# Nanobody variants against a MafI family immunity protein

Target, a MafI family immunity protein: MINQRIYDFGRKFSGRLENSVIDGALNYIDYGESALAFEILCDHLLEHDVVLDSKEYDEIMELISHLGLDPERPPFIHLADLRI

Starting nanobody, numbered sequentially along the chain: DVQLVESGGGLVQAGGSLRLSCAASGFTISSYNMYWGRQAPGKGREWVSGIRRKRGRTAYAKSVKGRFTISRDNAKNTLYLQMNNLKPEDTALYYCARYDIDRRGPDYWGQGTQVTVSS

All structures and binding outcomes here are computed by a model; none is measured.

## Step 1

Evaluate the effect of G56N with R104H on the binder's affinity.

Predicted affinity increases. In CDR3, His104 lies against target Leu36 and Glu39 as arginine did, but a hydrogen bond to Glu39 replaces the salt bridge. CDR2 position 56 makes no lasting contact either way. Elsewhere, binder Asn33 and Lys54 gain hydrogen bonds to target Glu47, and Lys54 pairs with target Asp49. Neither mutation can be credited alone, and both enter the reference, the best design so far.

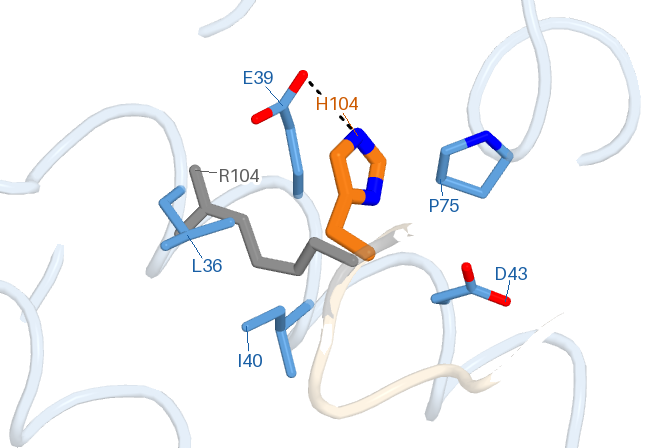
R104H near target Leu36, Glu39 and Asp43, with the old binder overlaid on the new pose: old side chain gray, new orange, target residues blue. Throughout, dashed lines are the polar contacts of just the one model drawn; the discussion ignores those that don't recur across predictions.

## Step 2

Briefly, what do R57K and I101F do to binding?

They are predicted to impair it severely. In the reference, CDR2 Arg57 forms salt bridges with target Asp49 and Asp81, while CDR3 Ile101 rests against target Asp43, His44 and Glu47. The variant cannot be placed reliably, so there are no new contacts to interpret. The reference stands.

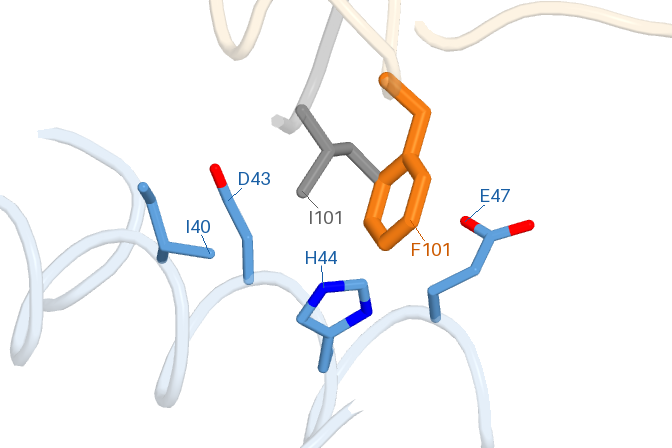
I101F with target Ile40, Asp43, His44 and Glu47.

## Step 3

Does I29F leave affinity unchanged?

No, modelled affinity rises. Neither side chain at this CDR1 position steadily touches the target, although binder Tyr99 now settles against target Asp43 and binder Arg52 leaves target His78. The larger ring may act indirectly, by supporting the binding loops. Phe29 is kept.

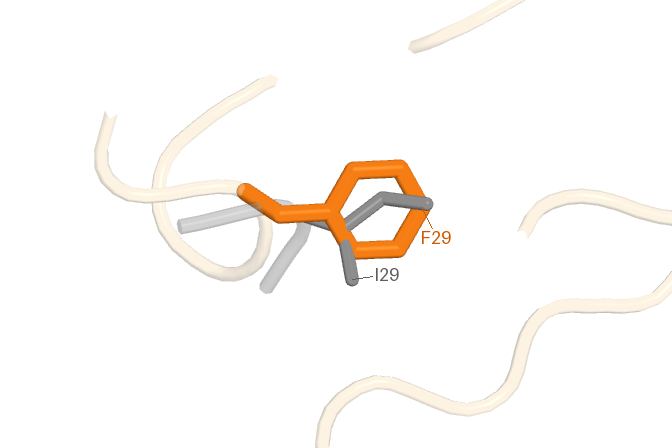
I29F, with no target residue close enough to draw.

## Step 4

Label the I101V and H104R variant as a gain, a loss or neutral for binding.

A predicted loss. Val101 keeps isoleucine's partners, and Arg104 forms salt bridges with target Glu39 and Asp43 and a hydrogen bond to the backbone of target Pro74. These contacts do not explain the decline, though the smaller valine may fill its site less well. Neither mutation is kept.

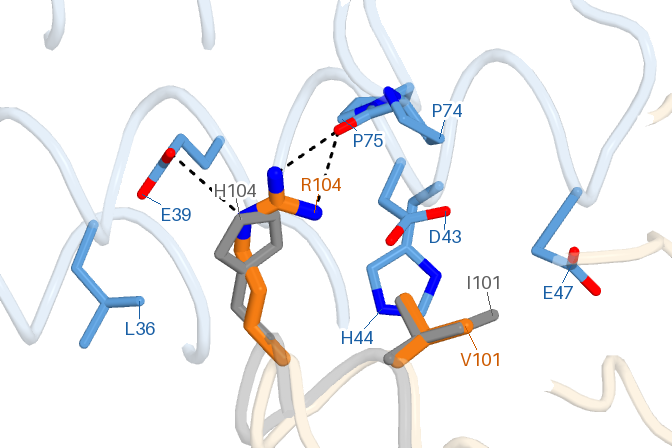
H104R and I101V among target Leu36, Glu39, Asp43, His44, Glu47 and Pro74.

## Step 5

I need a binder at least as good as the reference. Does R53Y with I101V clear that bar?

No, it is predicted to fall far short. No reliable complex emerges. CDR2 Arg53 had a salt bridge with target Glu47, which neutral tyrosine cannot reproduce, but the shortened side chain at 101 may share the blame. Both are dropped.

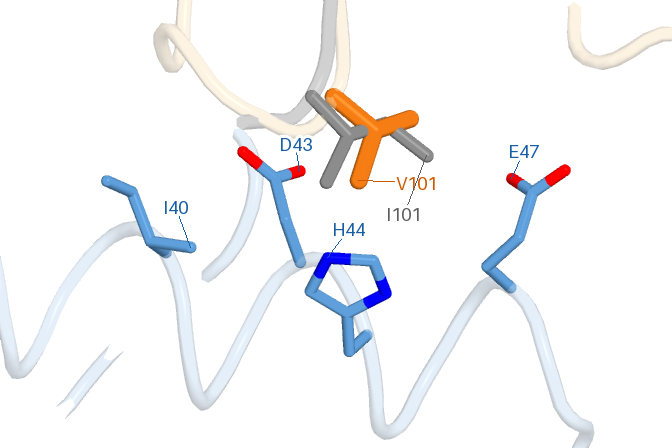
I101V beside target Ile40, Asp43, His44 and Glu47.

## Step 6

Is complex formation favored or disfavored by R103N?

Strongly disfavored, in the model. CDR3 Arg103 only grazes target Leu36, and asparagine only grazes target Tyr28 and Leu36, so direct contacts leave the drop unexplained. Losing a positive charge may weaken longer-range attraction to this acidic surface. Arg103 stays.

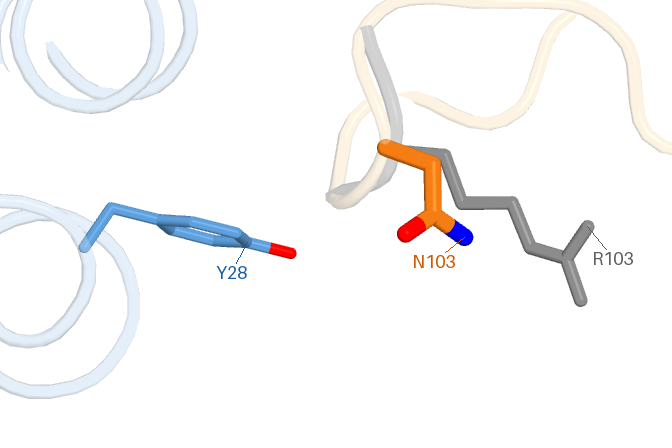
R103N near target Tyr28.

## Step 7

Evaluate how N33Y with R57N affects affinity.

Computed affinity decreases sharply. In CDR1, Tyr33 trades asparagine's hydrogen bond to target Glu47 for contacts with target Pro74 and His78. Asn57 still touches target Asp81 but lacks arginine's salt bridges and its packing against target Leu46 and His78. Binder Arg52 also switches from target Asp43 and Glu47 to Asp49. Disrupted charge pairing is a plausible cause, and the reference is unchanged.

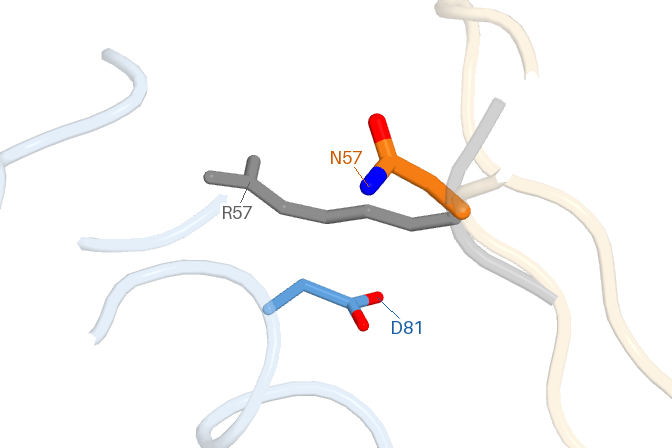
R57N beside target Asp81, with the old binder overlaid on the new pose.

## Step 8

In brief, how do R57T and I101K affect binding?

They greatly impair predicted binding. Thr57 merely brushes target His78 and Asp81, giving up the salt bridges, and Lys101 finds no stable partner where isoleucine packed. The binder shifts, losing hydrogen bonds to target His44 and Glu47. Either mutation could be responsible, and neither is retained.

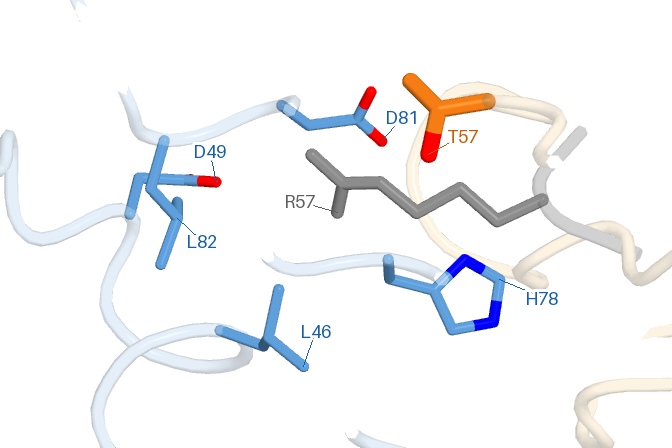
R57T with target Leu46, Asp49, His78 and Asp81.

## Step 9

Does D102M leave affinity intact?

No, predicted affinity drops steeply. CDR3 Asp102 hydrogen-bonds to target His44 and, through its backbone, to target Tyr28. Methionine loses these bonds and hardly reaches His44. A short polar side chain apparently suits this spot, even a negative one on a largely acidic surface. Asp102 remains.

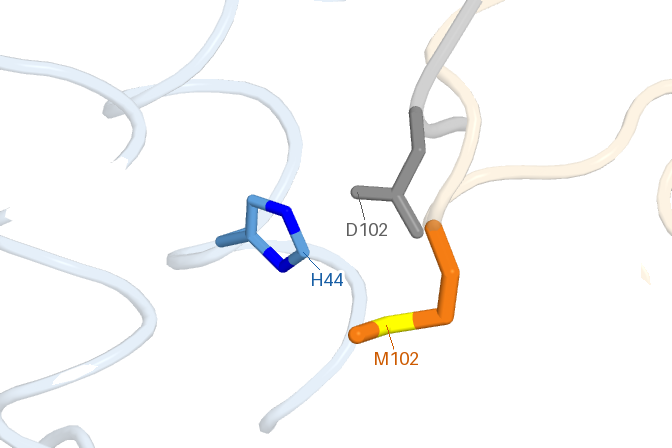
D102M beside target His44, with the old binder overlaid on the new pose.

## Step 10

Classify R55K with A59N as a gain, a loss or neutral for binding.

A predicted gain. In CDR2, Lys55 forms a salt bridge with target Asp49, which arginine only skimmed. Asn59 preserves alanine's packing against target Pro74 and adds a hydrogen bond to target His78. Either new polar contact could account for the benefit, and both mutations join the reference.

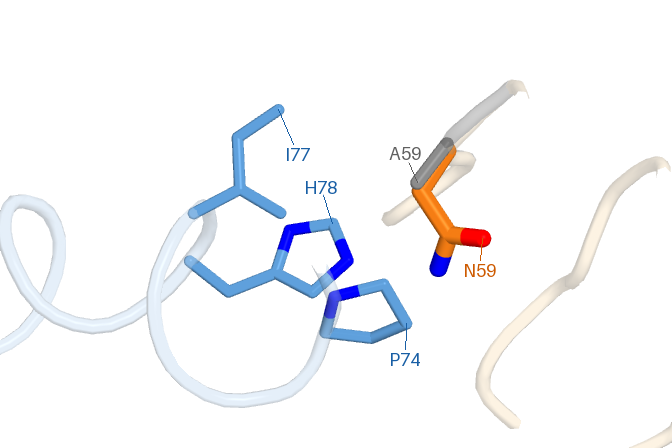
A59N with target Pro74, Ile77 and His78.

## Step 11

I need to match or beat the reference. Does I101N manage that?

No, its expected affinity falls far short. Asn101 touches and hydrogen-bonds to target Glu47 but loses isoleucine's packing against target Asp43 and His44. Covering this stretch of helix with a nonpolar side chain seems worth more than the added bond. Ile101 stays.

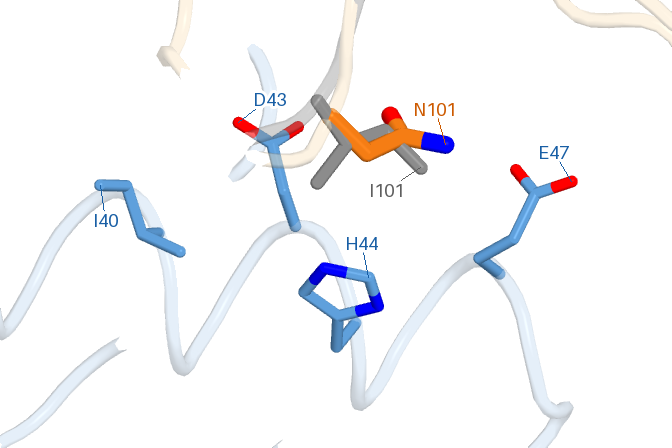
I101N facing target Ile40, Asp43, His44 and Glu47.

## Step 12

Do Y99K and H104Y together favor or disfavor complex formation?

They are computed to disfavor it heavily. In CDR3, Lys99 loses tyrosine's hydrogen bond to target Asp43 and scarcely touches it, despite their opposite charges. Tyr104 keeps target Leu36 but loses histidine's contacts with target Glu39. Both losses may matter, and the pair is set aside.

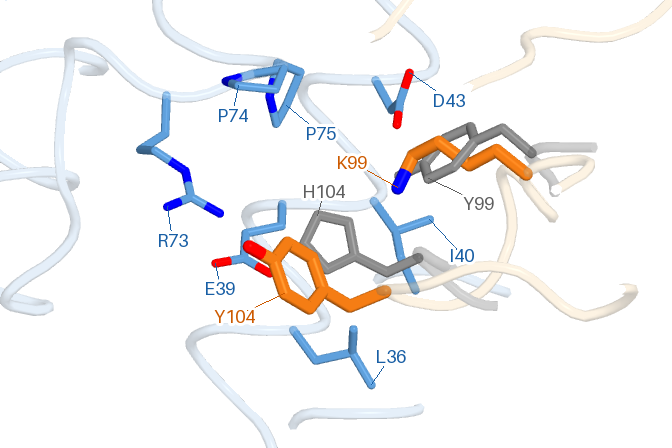
H104Y and Y99K among target Leu36, Glu39, Ile40 and Asp43.

## Step 13

Evaluate the effect of I101W on affinity.

Modelled affinity decreases greatly. Tryptophan meets target Asp43, His44 and Glu47 just as isoleucine does, but neighboring binder Asp102 loses its hydrogen bond to His44. The bulky ring probably distorts the loop, suggesting that size matters here as well as nonpolar character. The reference keeps Ile101.

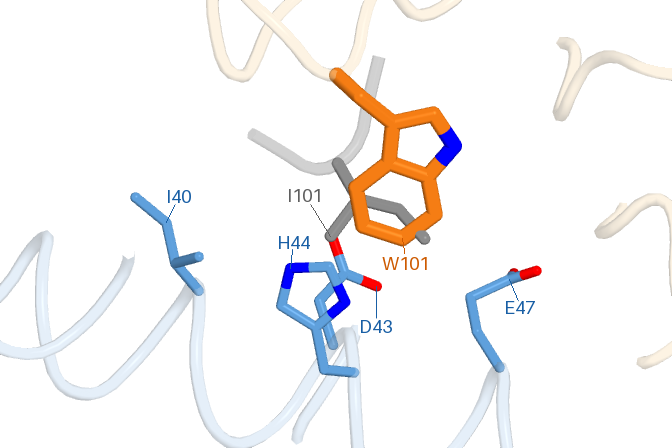
I101W against target Ile40, Asp43, His44 and Glu47.

## Step 14

Briefly, what does R53T do to binding?

It impairs predicted binding. Short, neutral threonine makes only glancing contact with target Glu47, where arginine formed a salt bridge, and binder Lys55 loses its bridge to target Asp49. Weaker charge pairing is the likely cost, and Arg53 is retained.

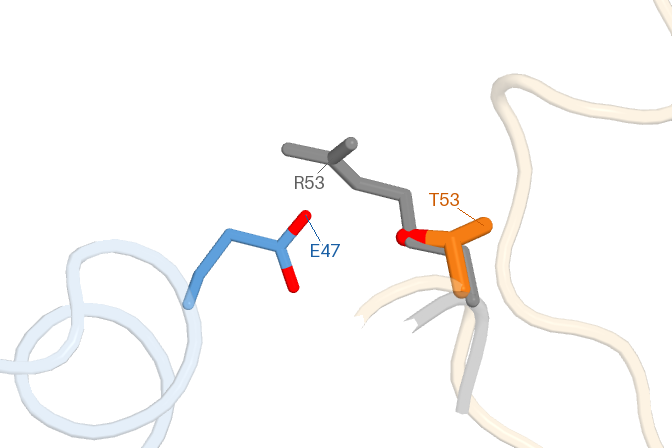
R53T near target Glu47.

## Step 15

Does Y99T preserve affinity?

No, computed affinity falls a long way. Tyr99 hydrogen-bonds to target Asp43, whereas threonine has no persistent contact, and the bond from binder Asp102 to target His44 also disappears. Tyrosine may provide both reach and support for CDR3. It stays in the reference.

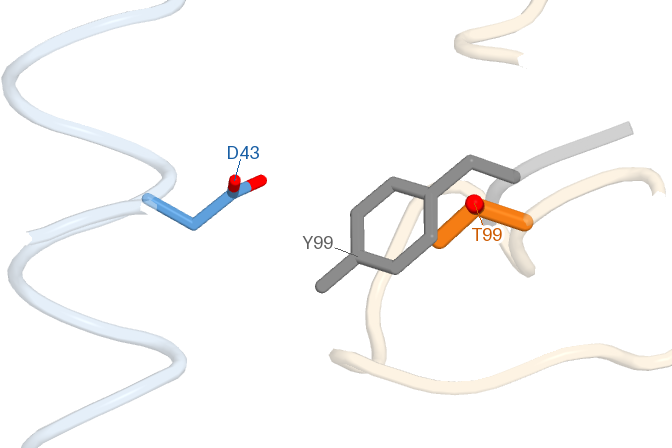
Y99T near target Asp43.

## Step 16

Label N59Y with D102S as a gain, a loss or neutral for binding.

A loss, by prediction. Tyr59 still lies against target Pro74 but lacks the hydrogen bond to target His78. Ser102 makes only faint contacts in place of aspartate's bonds to target Tyr28 and His44. A new bond from binder His104 to target Asp43 apparently does not compensate. Neither mutation is kept.

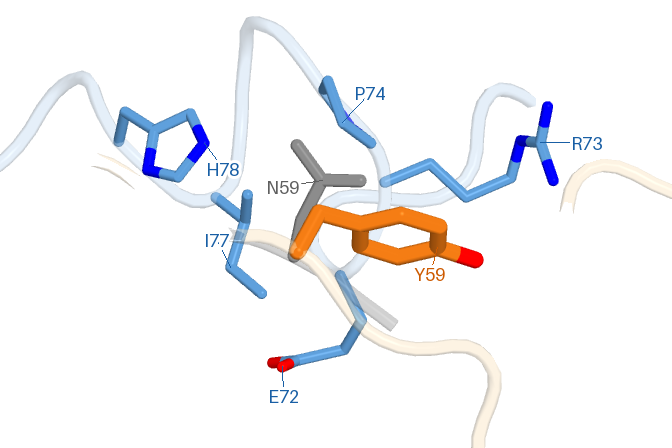
N59Y with target Arg73, Pro74, Ile77 and His78.

## What this target wants from a binder

The best design carries I29F, R55K, G56N, A59N and R104H. It is predicted to bind far better than the start, with a confidently modelled interface.

Its sequence: DVQLVESGGGLVQAGGSLRLSCAASGFTFSSYNMYWGRQAPGKGREWVSGIRRKKNRTNYAKSVKGRFTISRDNAKNTLYLQMNNLKPEDTALYYCARYDIDRHGPDYWGQGTQVTVSS

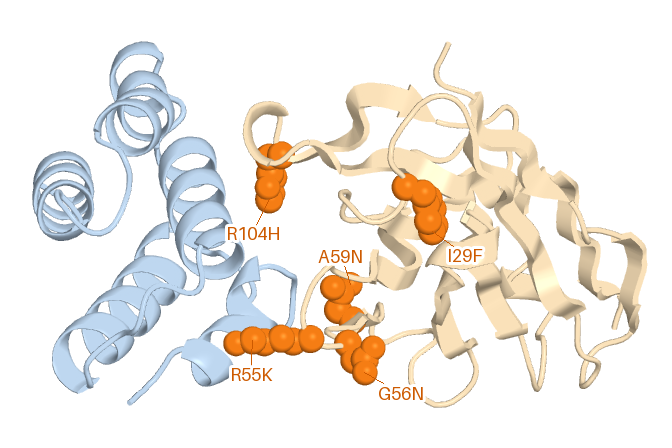
The final complex, with the target pale blue, the binder pale orange and side chains that differ from the start as orange spheres.

The predictions favor a positively charged CDR2 facing the target's acidic residues. Binder Arg52 pairs with target Asp43 and Glu47, Arg53 with target Glu47, Lys54 and Lys55 with target Asp49, and Arg57 with target Asp49 and Asp81. Around them, binder Asn33 and Asn59 hydrogen-bond to target Glu47 and His78 respectively, and framework Trp47 rests on target Arg73 and Pro74.

In CDR3, they favor Tyr99 reaching target Asp43, medium-sized nonpolar Ile101 against the helix, Asp102 bonding to target His44, and Arg103 despite its scant contact. His104 fits beside target Leu36 and Glu39, though it is never tested alone. Away from the interface, binder Phe29 is preferred to isoleucine.

The predictions argue against removing positive charge at binder positions 53 and 103, and probably 57, which changes only alongside other mutations. They also disfavor a polar or very bulky residue at 101, and replacements that give up the hydrogen bonds of Tyr99 or Asp102.